# A minibinder against an HxlR-type helix-turn-helix protein

The starting design is a helical minibinder of 93 residues, set against an HTH hxlR-type domain-containing protein.

Target: MQTDVNKERICPVAKTLSLIGGKWKGLLIYRLIDGKKRFNELQRMNPRISHRSLTLQLRELEASGLIKRTVYPVIPPKVEYELTELGQSMKPIIIAMYQWGRDYQDKESEGTASAKQTR

Starting design: MSEEEKAKEQLKKMLKKLAEKFESKEELVEFISDFLEDADLDDAREFVKMIINVLKSSGSFSPKIKEVIRMLIDKFKDKPDLAEILQELLEEQ

Binder helices 1 and 2 lay mostly hydrophobic side chains along the target's Val71 and its proline-rich loop, Pro73 to Pro77. An acidic stretch of the binder, Asp38 to Asp43, meets target Arg38, Thr55, Arg59 and Arg69, while helix 5 reaches target His51 and Arg52.

Nothing here is measured in a laboratory: every structure and every outcome is computed. Each mutant is built on the reference, the best design so far, and its substitutions are carried forward only if it is predicted to do better. All substitutions are in the binder, and target residues are identified as such.

## Helix 1 and the proline-rich loop

We begin with leucine 11 to isoleucine and glutamine 87 to glutamate. Leu11 packs against target Pro73, Val74 and Pro77, while Gln87 has no lasting contact. Predicted binding improves, and this mutant becomes the reference. Ile11 trades target Val74 for Ile75, and Glu87 stays off the interface. The branched side chain may fit the loop better, although added negative charge could also suit this arginine-rich site.

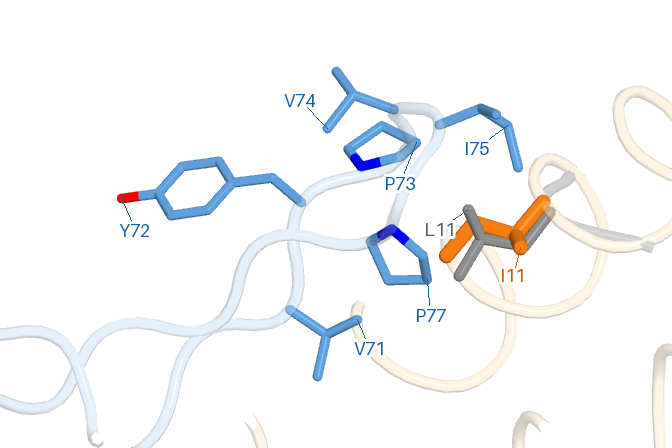
Leucine 11 to isoleucine beside target Pro73, Val74, Ile75 and Pro77, with the old side chain gray, the new one orange and target residues blue. Only one of the repeated predictions is pictured each time, with dashes for its possible hydrogen bonds; a bond that most other predictions lack is treated as absent in the text.

Next come isoleucine 11 to methionine and phenylalanine 47 to leucine. Both original residues touch target Pro77, and Ile11 also touches Pro73 and Ile75. The pair pushes predicted binding sharply downward. Met11 and Leu47 retain only target Pro77. A flexible chain may cover the loop poorly, or losing the ring may loosen the binder's core.

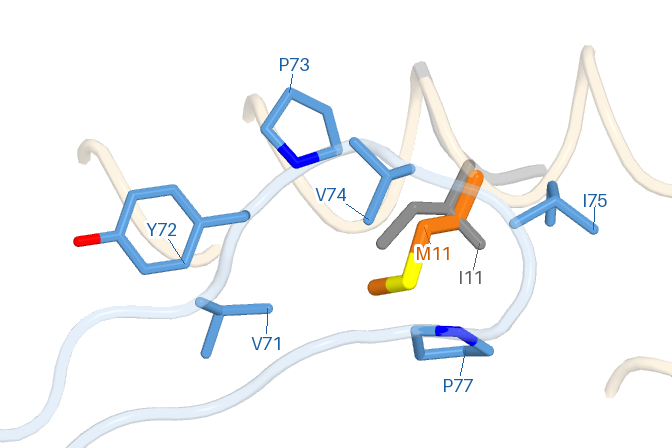
Isoleucine 11 to methionine beside target Pro73, Ile75 and Pro77.

## The acidic stretch and helix 2

Take isoleucine 11 to histidine, aspartate 40 to leucine and aspartate 42 to asparagine. Ile11 lies on the target loop, both aspartates form salt bridges with target Arg59, and Asp40 hydrogen-bonds to target Tyr81. This mutant is expected to lose a great deal of affinity. His11 reaches only target Pro77, Leu40 packs against target Phe39, Thr55 and Leu58, and Asn42 makes only glancing contact. Lost charge pairing and poorer loop packing probably both contribute.

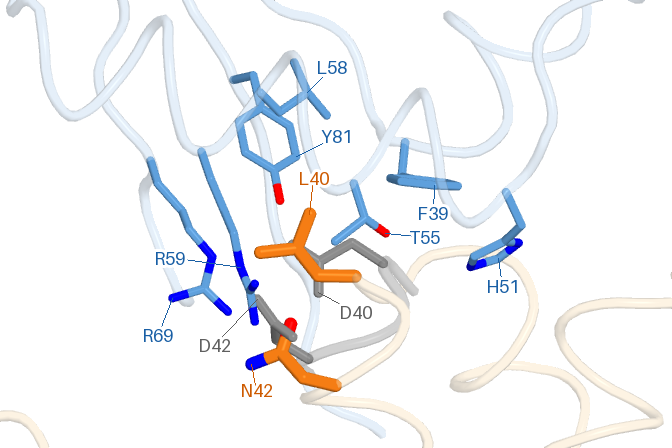
Aspartate 40 to leucine and aspartate 42 to asparagine near target Phe39, Thr55, Arg59 and Tyr81.

Now consider phenylalanine 31 to serine, leucine 36 to phenylalanine and phenylalanine 47 to leucine. Phe31 covers target Ile75 and Pro76, Leu36 grazes target His51, and Phe47 meets target Pro77. The mutant is predicted to bind far less strongly than the reference. It cannot be placed reliably on the target, so its contacts are unknown. Removing both rings plausibly undermines the surface that receives the loop.

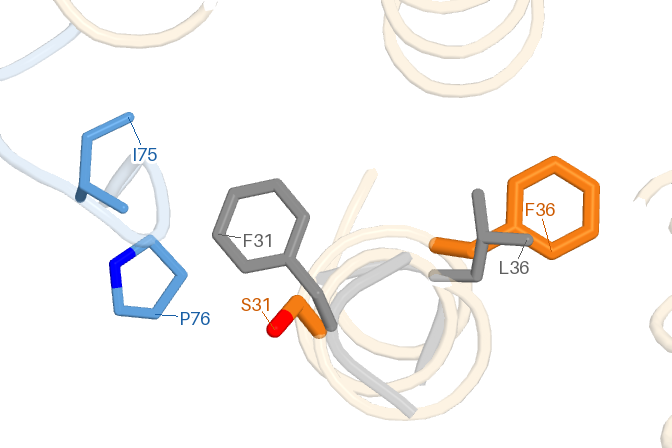
Phenylalanine 31 to serine and leucine 36 to phenylalanine, with target Ile75 and Pro76.

The next mutant combines aspartate 40 to tyrosine, aspartate 42 to glutamine and aspartate 81 to glutamine. The first two aspartates pair with target Arg59, the third with target Arg52. Its computed binding is much weaker than the reference's. No dependable arrangement of the complex emerges. Withdrawing so much negative charge from a basic surface is a likely cause.

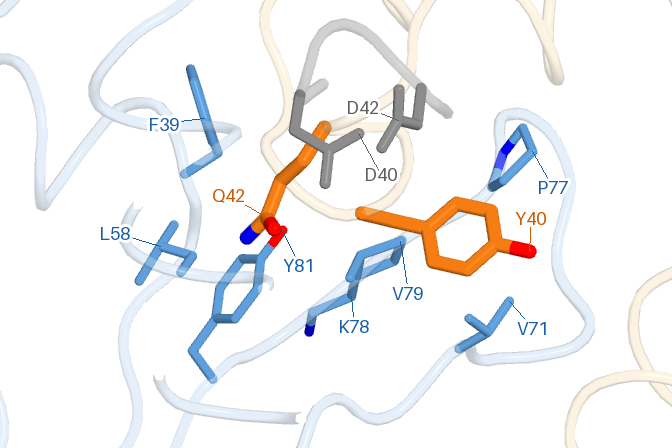
Aspartate 40 to tyrosine and aspartate 42 to glutamine, laid onto the reference's pose near target Phe39, Val79 and Tyr81.

We turn to lysine 8 to tyrosine, alanine 39 to histidine and aspartate 42 to tyrosine. Lys8 sits near the like-charged target Arg69, Ala39 hydrogen-bonds through its backbone to target His51, and Asp42 pairs with target Arg59. This form is predicted to grip the target more tightly and becomes the reference.

Tyr8 packs on target Val71, and Tyr42 on target Thr55 and Arg59. His39 keeps the backbone bond, adds a hydrogen bond to the backbone of target Pro77, and packs along Pro77, Lys78 and Val79. Ile11 now touches only target Pro73. Relieved repulsion and broader packing probably outweigh the lost salt bridge, but no single substitution can take the credit.

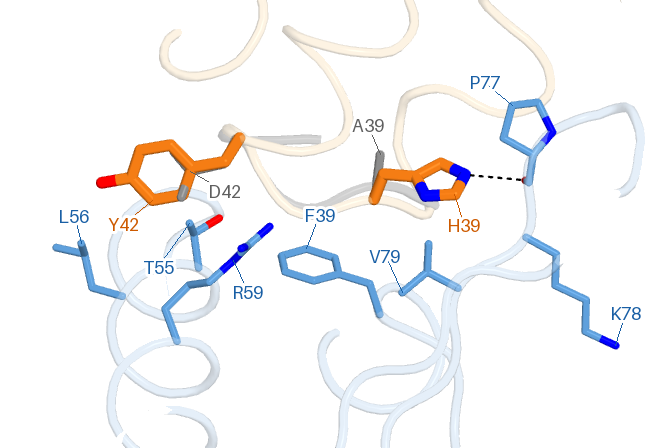
Alanine 39 to histidine and aspartate 42 to tyrosine among target Thr55, Arg59, Pro77, Lys78 and Val79.

Phenylalanine 35 to tyrosine is paired with glutamate 37 to aspartate. Phe35 rests on target Pro76 and Pro77, while Glu37 brushes target Phe39, Asn40 and His51. Binding worsens in the prediction. The new residues keep those contacts, but Phe31 loses target Pro76, His39 loses target Lys78, and Asp40 no longer bonds to target Tyr81. The added hydroxyl may nudge its neighbors out of position.

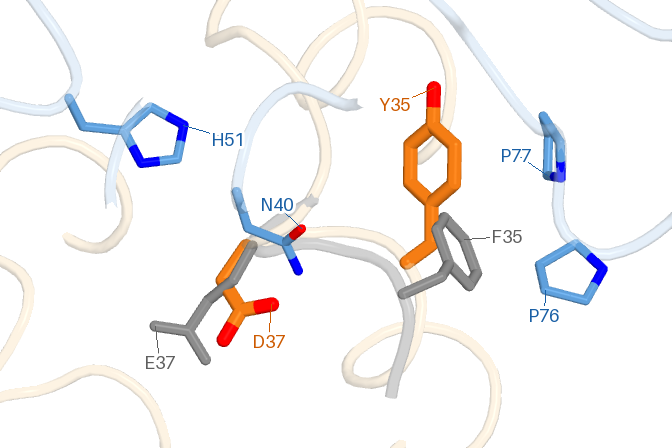
Phenylalanine 35 to tyrosine and glutamate 37 to aspartate near target Asn40, His51, Pro76 and Pro77.

Another mutant joins alanine 7 to valine with aspartate 40 to leucine. Ala7 sits against target Val71 and Pro73, and Asp40 links target Arg59 and Tyr81. These substitutions drive predicted binding steeply down, leaving the binder's placement uncertain. Leucine can make neither of aspartate's polar bonds, and valine may crowd a close-fitting spot.

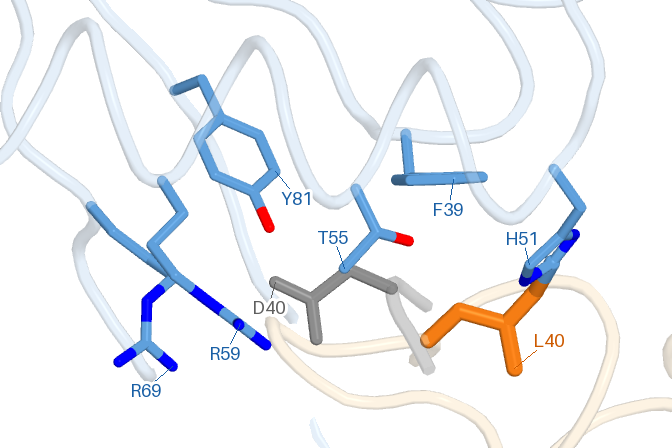
Aspartate 40 to leucine near target Phe39, Thr55, Arg59 and Tyr81.

## Packing along helices 1 to 3

Here we try glutamate 4 to glutamine, alanine 7 to glutamine and leucine 41 to phenylalanine. Glu4 pairs with target Arg69, Ala7 touches target Val71 and Pro73, and Leu41 lies against target His51, Arg52 and Thr55. The mutant is expected to give up much affinity. Gln4 disengages, Gln7 only skims target Pro73, and Phe41 loses target His51. Asp40's bond to target Tyr81 also disappears, suggesting that extra bulk shifts the binder as the salt bridge is lost.

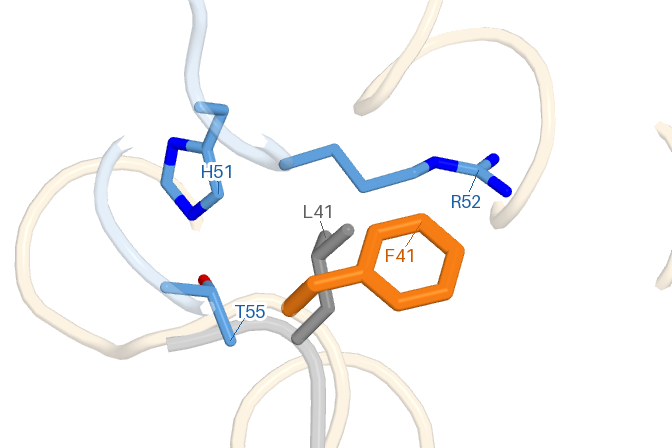
Leucine 41 to phenylalanine beside target His51, Arg52 and Thr55.

Isoleucine 11 to phenylalanine comes with phenylalanine 31 to methionine. Ile11 touches target Pro73, and Phe31 covers target Ile75 and Pro76. In the prediction, this mutant binds far less strongly than the reference. Phe11 reaches target Ile75, Pro76 and Pro77, but Met31 loses contact, and Gln10 and Met14 leave target Pro73. Moving the ring apparently changes how the loop sits.

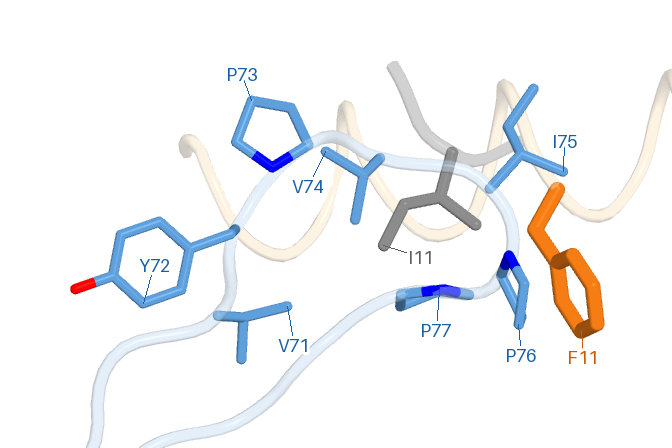
Isoleucine 11 to phenylalanine along the target segment from Val71 to Pro77.

Consider phenylalanine 35 to valine with leucine 82 to valine. Phe35 packs on target Pro76 and Pro77, and Leu82 on target His51. Computed binding is about as strong as before, and the reference stands. Val35 hardly reaches the loop, Val82 keeps target His51, and Ile11 regains target Pro77. The ring at 35 seems dispensable here, perhaps because neighbors compensate.

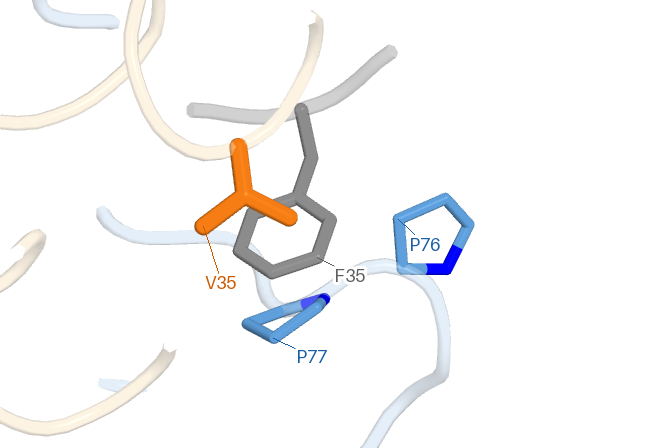
Phenylalanine 35 to valine beside target Pro76 and Pro77.

Next are leucine 18 to glycine, phenylalanine 35 to asparagine and aspartate 38 to lysine. Leu18 grazes target Ile75, Phe35 meets the target prolines, and Asp38 pairs with target Arg38 and bonds to the backbone of target Asn40. The predicted grip is far looser, with no trustworthy pose. Lysine would repel the arginine, glycine tends to destabilize helices, and asparagine suits a nonpolar patch poorly, so any could be responsible.

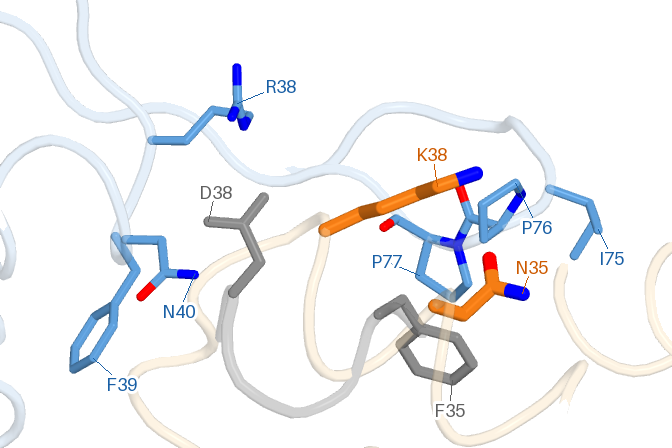
Aspartate 38 to lysine and phenylalanine 35 to asparagine, laid onto the reference's pose near target Arg38, Asn40, Pro76 and Pro77.

Isoleucine 11 to leucine, a reversion, accompanies leucine 15 to arginine. Ile11 touches target Pro73, and Leu15 target Ile75. Predicted binding worsens greatly. Leu11 moves to target Ile75, Arg15 finds no stable partner, and Glu4, Ala7 and Tyr8 all leave target Val71. A charge in this hydrophobic patch may displace helix 1, though the reversion could contribute.

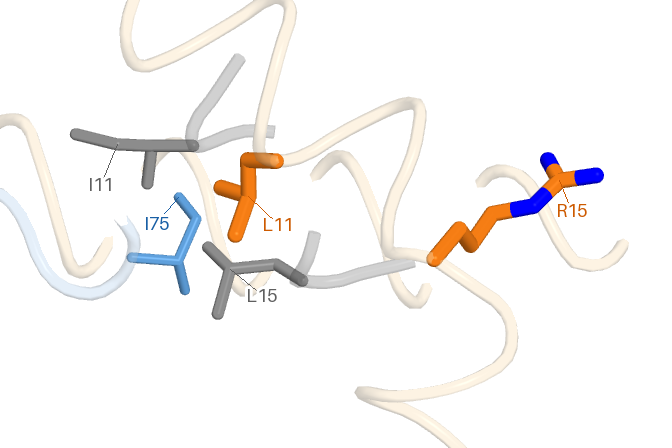
Isoleucine 11 to leucine and leucine 15 to arginine near target Ile75, with the old binder laid onto the new pose.

The following mutant has tyrosine 8 to histidine, leucine 41 to valine and tyrosine 42 to phenylalanine. Tyr8 touches target Val71, Leu41 target His51, Arg52 and Thr55, and Tyr42 target Thr55 and Arg59. Together they leave predicted binding essentially unmoved. His8 makes only light contact, Val41 loses target Arg52 but keeps its backbone bond to Thr55, and Phe42 adds target Leu56. At 42, the ring appears to matter more than the hydroxyl.

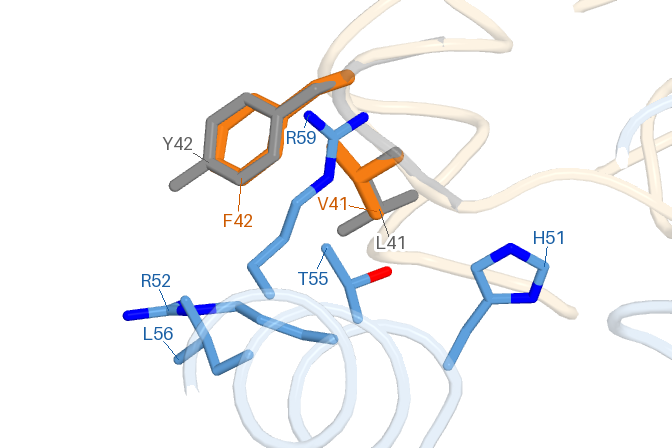
Leucine 41 to valine and tyrosine 42 to phenylalanine against target His51, Arg52, Thr55, Leu56 and Arg59.

## Around the target's arginines

Aspartate 43 to threonine is combined with glutamate 84 to lysine. Asp43 pairs with target Arg59 and Arg69, and Glu84 with target Arg52. This mutant is expected to lose affinity. Thr43 manages only a hydrogen bond to target Arg69, Lys84 makes no lasting contact, and Asp81's salt bridge to target Arg52 goes too. Poorer charge complementarity is the likely reason.

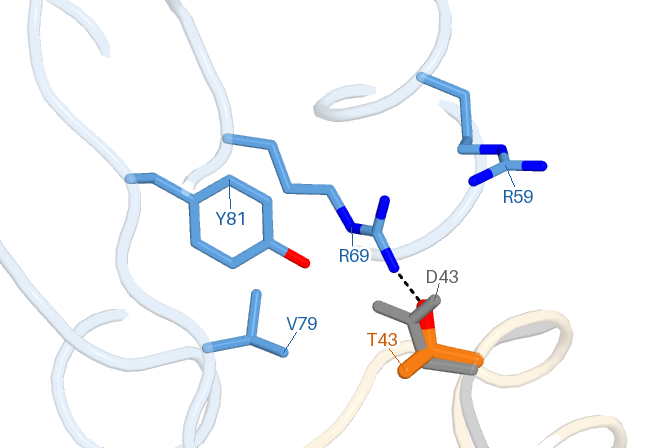
Aspartate 43 to threonine near target Arg59 and Arg69.

Now take glutamate 4 to aspartate and glutamate 37 to aspartate. Glu4 pairs with target Arg69, touches target Val71 and lies near target Glu62, while Glu37 is peripheral. The mutant is predicted to bind about as strongly as the reference. Asp4 keeps only the salt bridge, and Asp37 gains a backbone bond to target Asn40. Charge seems more important than length, and tolerance of Asp37 points to Tyr35 as the likelier cause of the earlier loss.

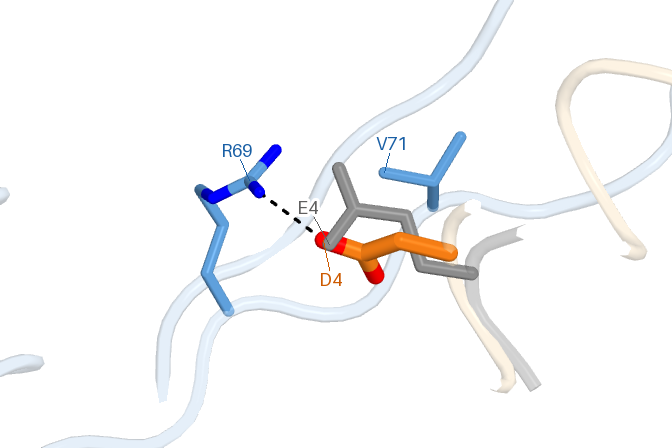
Glutamate 4 to aspartate beside target Arg69 and Val71.

We then examine glutamate 37 to threonine, aspartate 38 to tyrosine and aspartate 81 to phenylalanine. Glu37 touches the target lightly, while Asp38 and Asp81 pair with target Arg38 and Arg52 respectively. Computed binding is much weaker than the reference's. Thr37 only brushes target His51, Tyr38 retains just packing on target Asn40, and Phe81 disengages. Rings apparently cannot stand in for these acids, which also hydrogen-bond to the target's backbone.

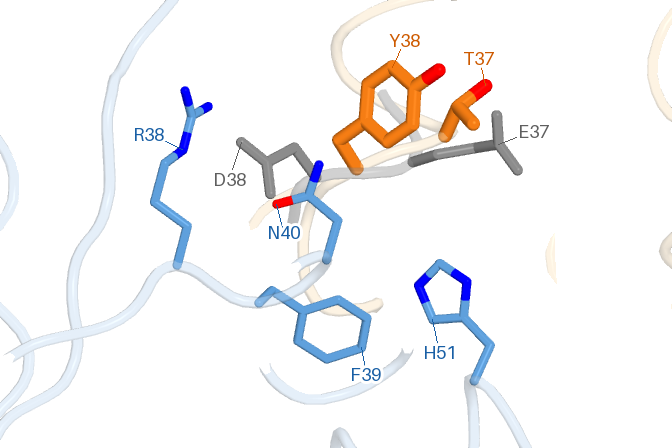
Aspartate 38 to tyrosine and glutamate 37 to threonine near target Arg38, Phe39, Asn40 and His51.

Phenylalanine 31 to lysine is tested with aspartate 40 to serine. Phe31 covers target Ile75 and Pro76, and Asp40 bonds to target Arg59 and Tyr81. This form is predicted to grip less tightly. Lys31 makes no persistent contact, and Ser40 keeps its packing on target Phe39 and Thr55 but neither polar bond. The drop is milder than with leucine or tyrosine at 40, perhaps because serine is small, although the accompanying substitutions differ.

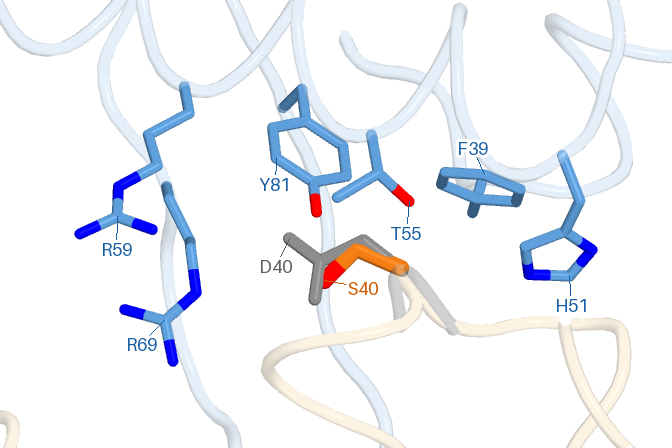
Aspartate 40 to serine near target Phe39, Thr55, Arg59 and Tyr81.

## The whole interface

The best design carries Tyr8, Ile11, His39, Tyr42 and Glu87. Its interface is modelled with confidence, and it is predicted to bind far better than the starting design.

Final design: MSEEEKAYEQIKKMLKKLAEKFESKEELVEFISDFLEDHDLYDAREFVKMIINVLKSSGSFSPKIKEVIRMLIDKFKDKPDLAEILEELLEEQ

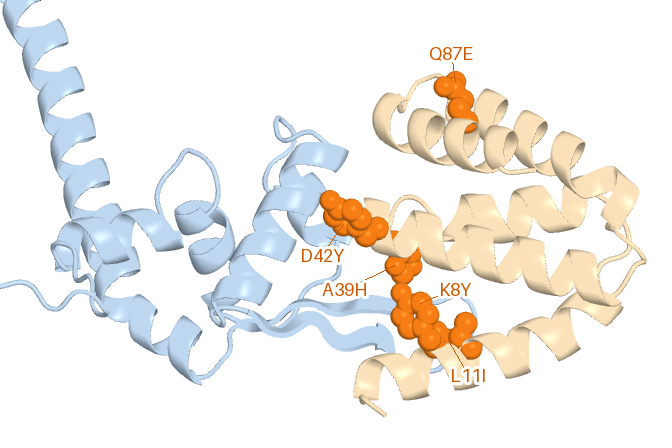
The final complex, with the target pale blue, the binder pale orange and the side chains that differ from the start as orange spheres.

Since substitutions always come in groups, lessons about single positions remain inferences. The predictions favor acids facing the target's arginines: Asp38 at Arg38, Asp40 and Asp43 at Arg59, Asp43 and an acid at position 4 at Arg69, and Asp81 and Glu84 at Arg52. Position 42 is the exception, where an aromatic ring against target Thr55 and Arg59 serves well.

Along the target's proline-rich loop and adjoining strands, they favor a small Ala7, hydrophobic Ile11 and Leu15, aromatic Phe31 and Phe47, and His39 with its bond to the target backbone. Valine is tolerated at binder positions 35, 41 and 82. They disfavor positive charge opposite the arginines or the hydrophobic loop, extra bulk at 7, 11, 40 or 41, polar groups at 31 or 35, and any replacement that gives up Asp40's bonds to target Arg59 and Tyr81.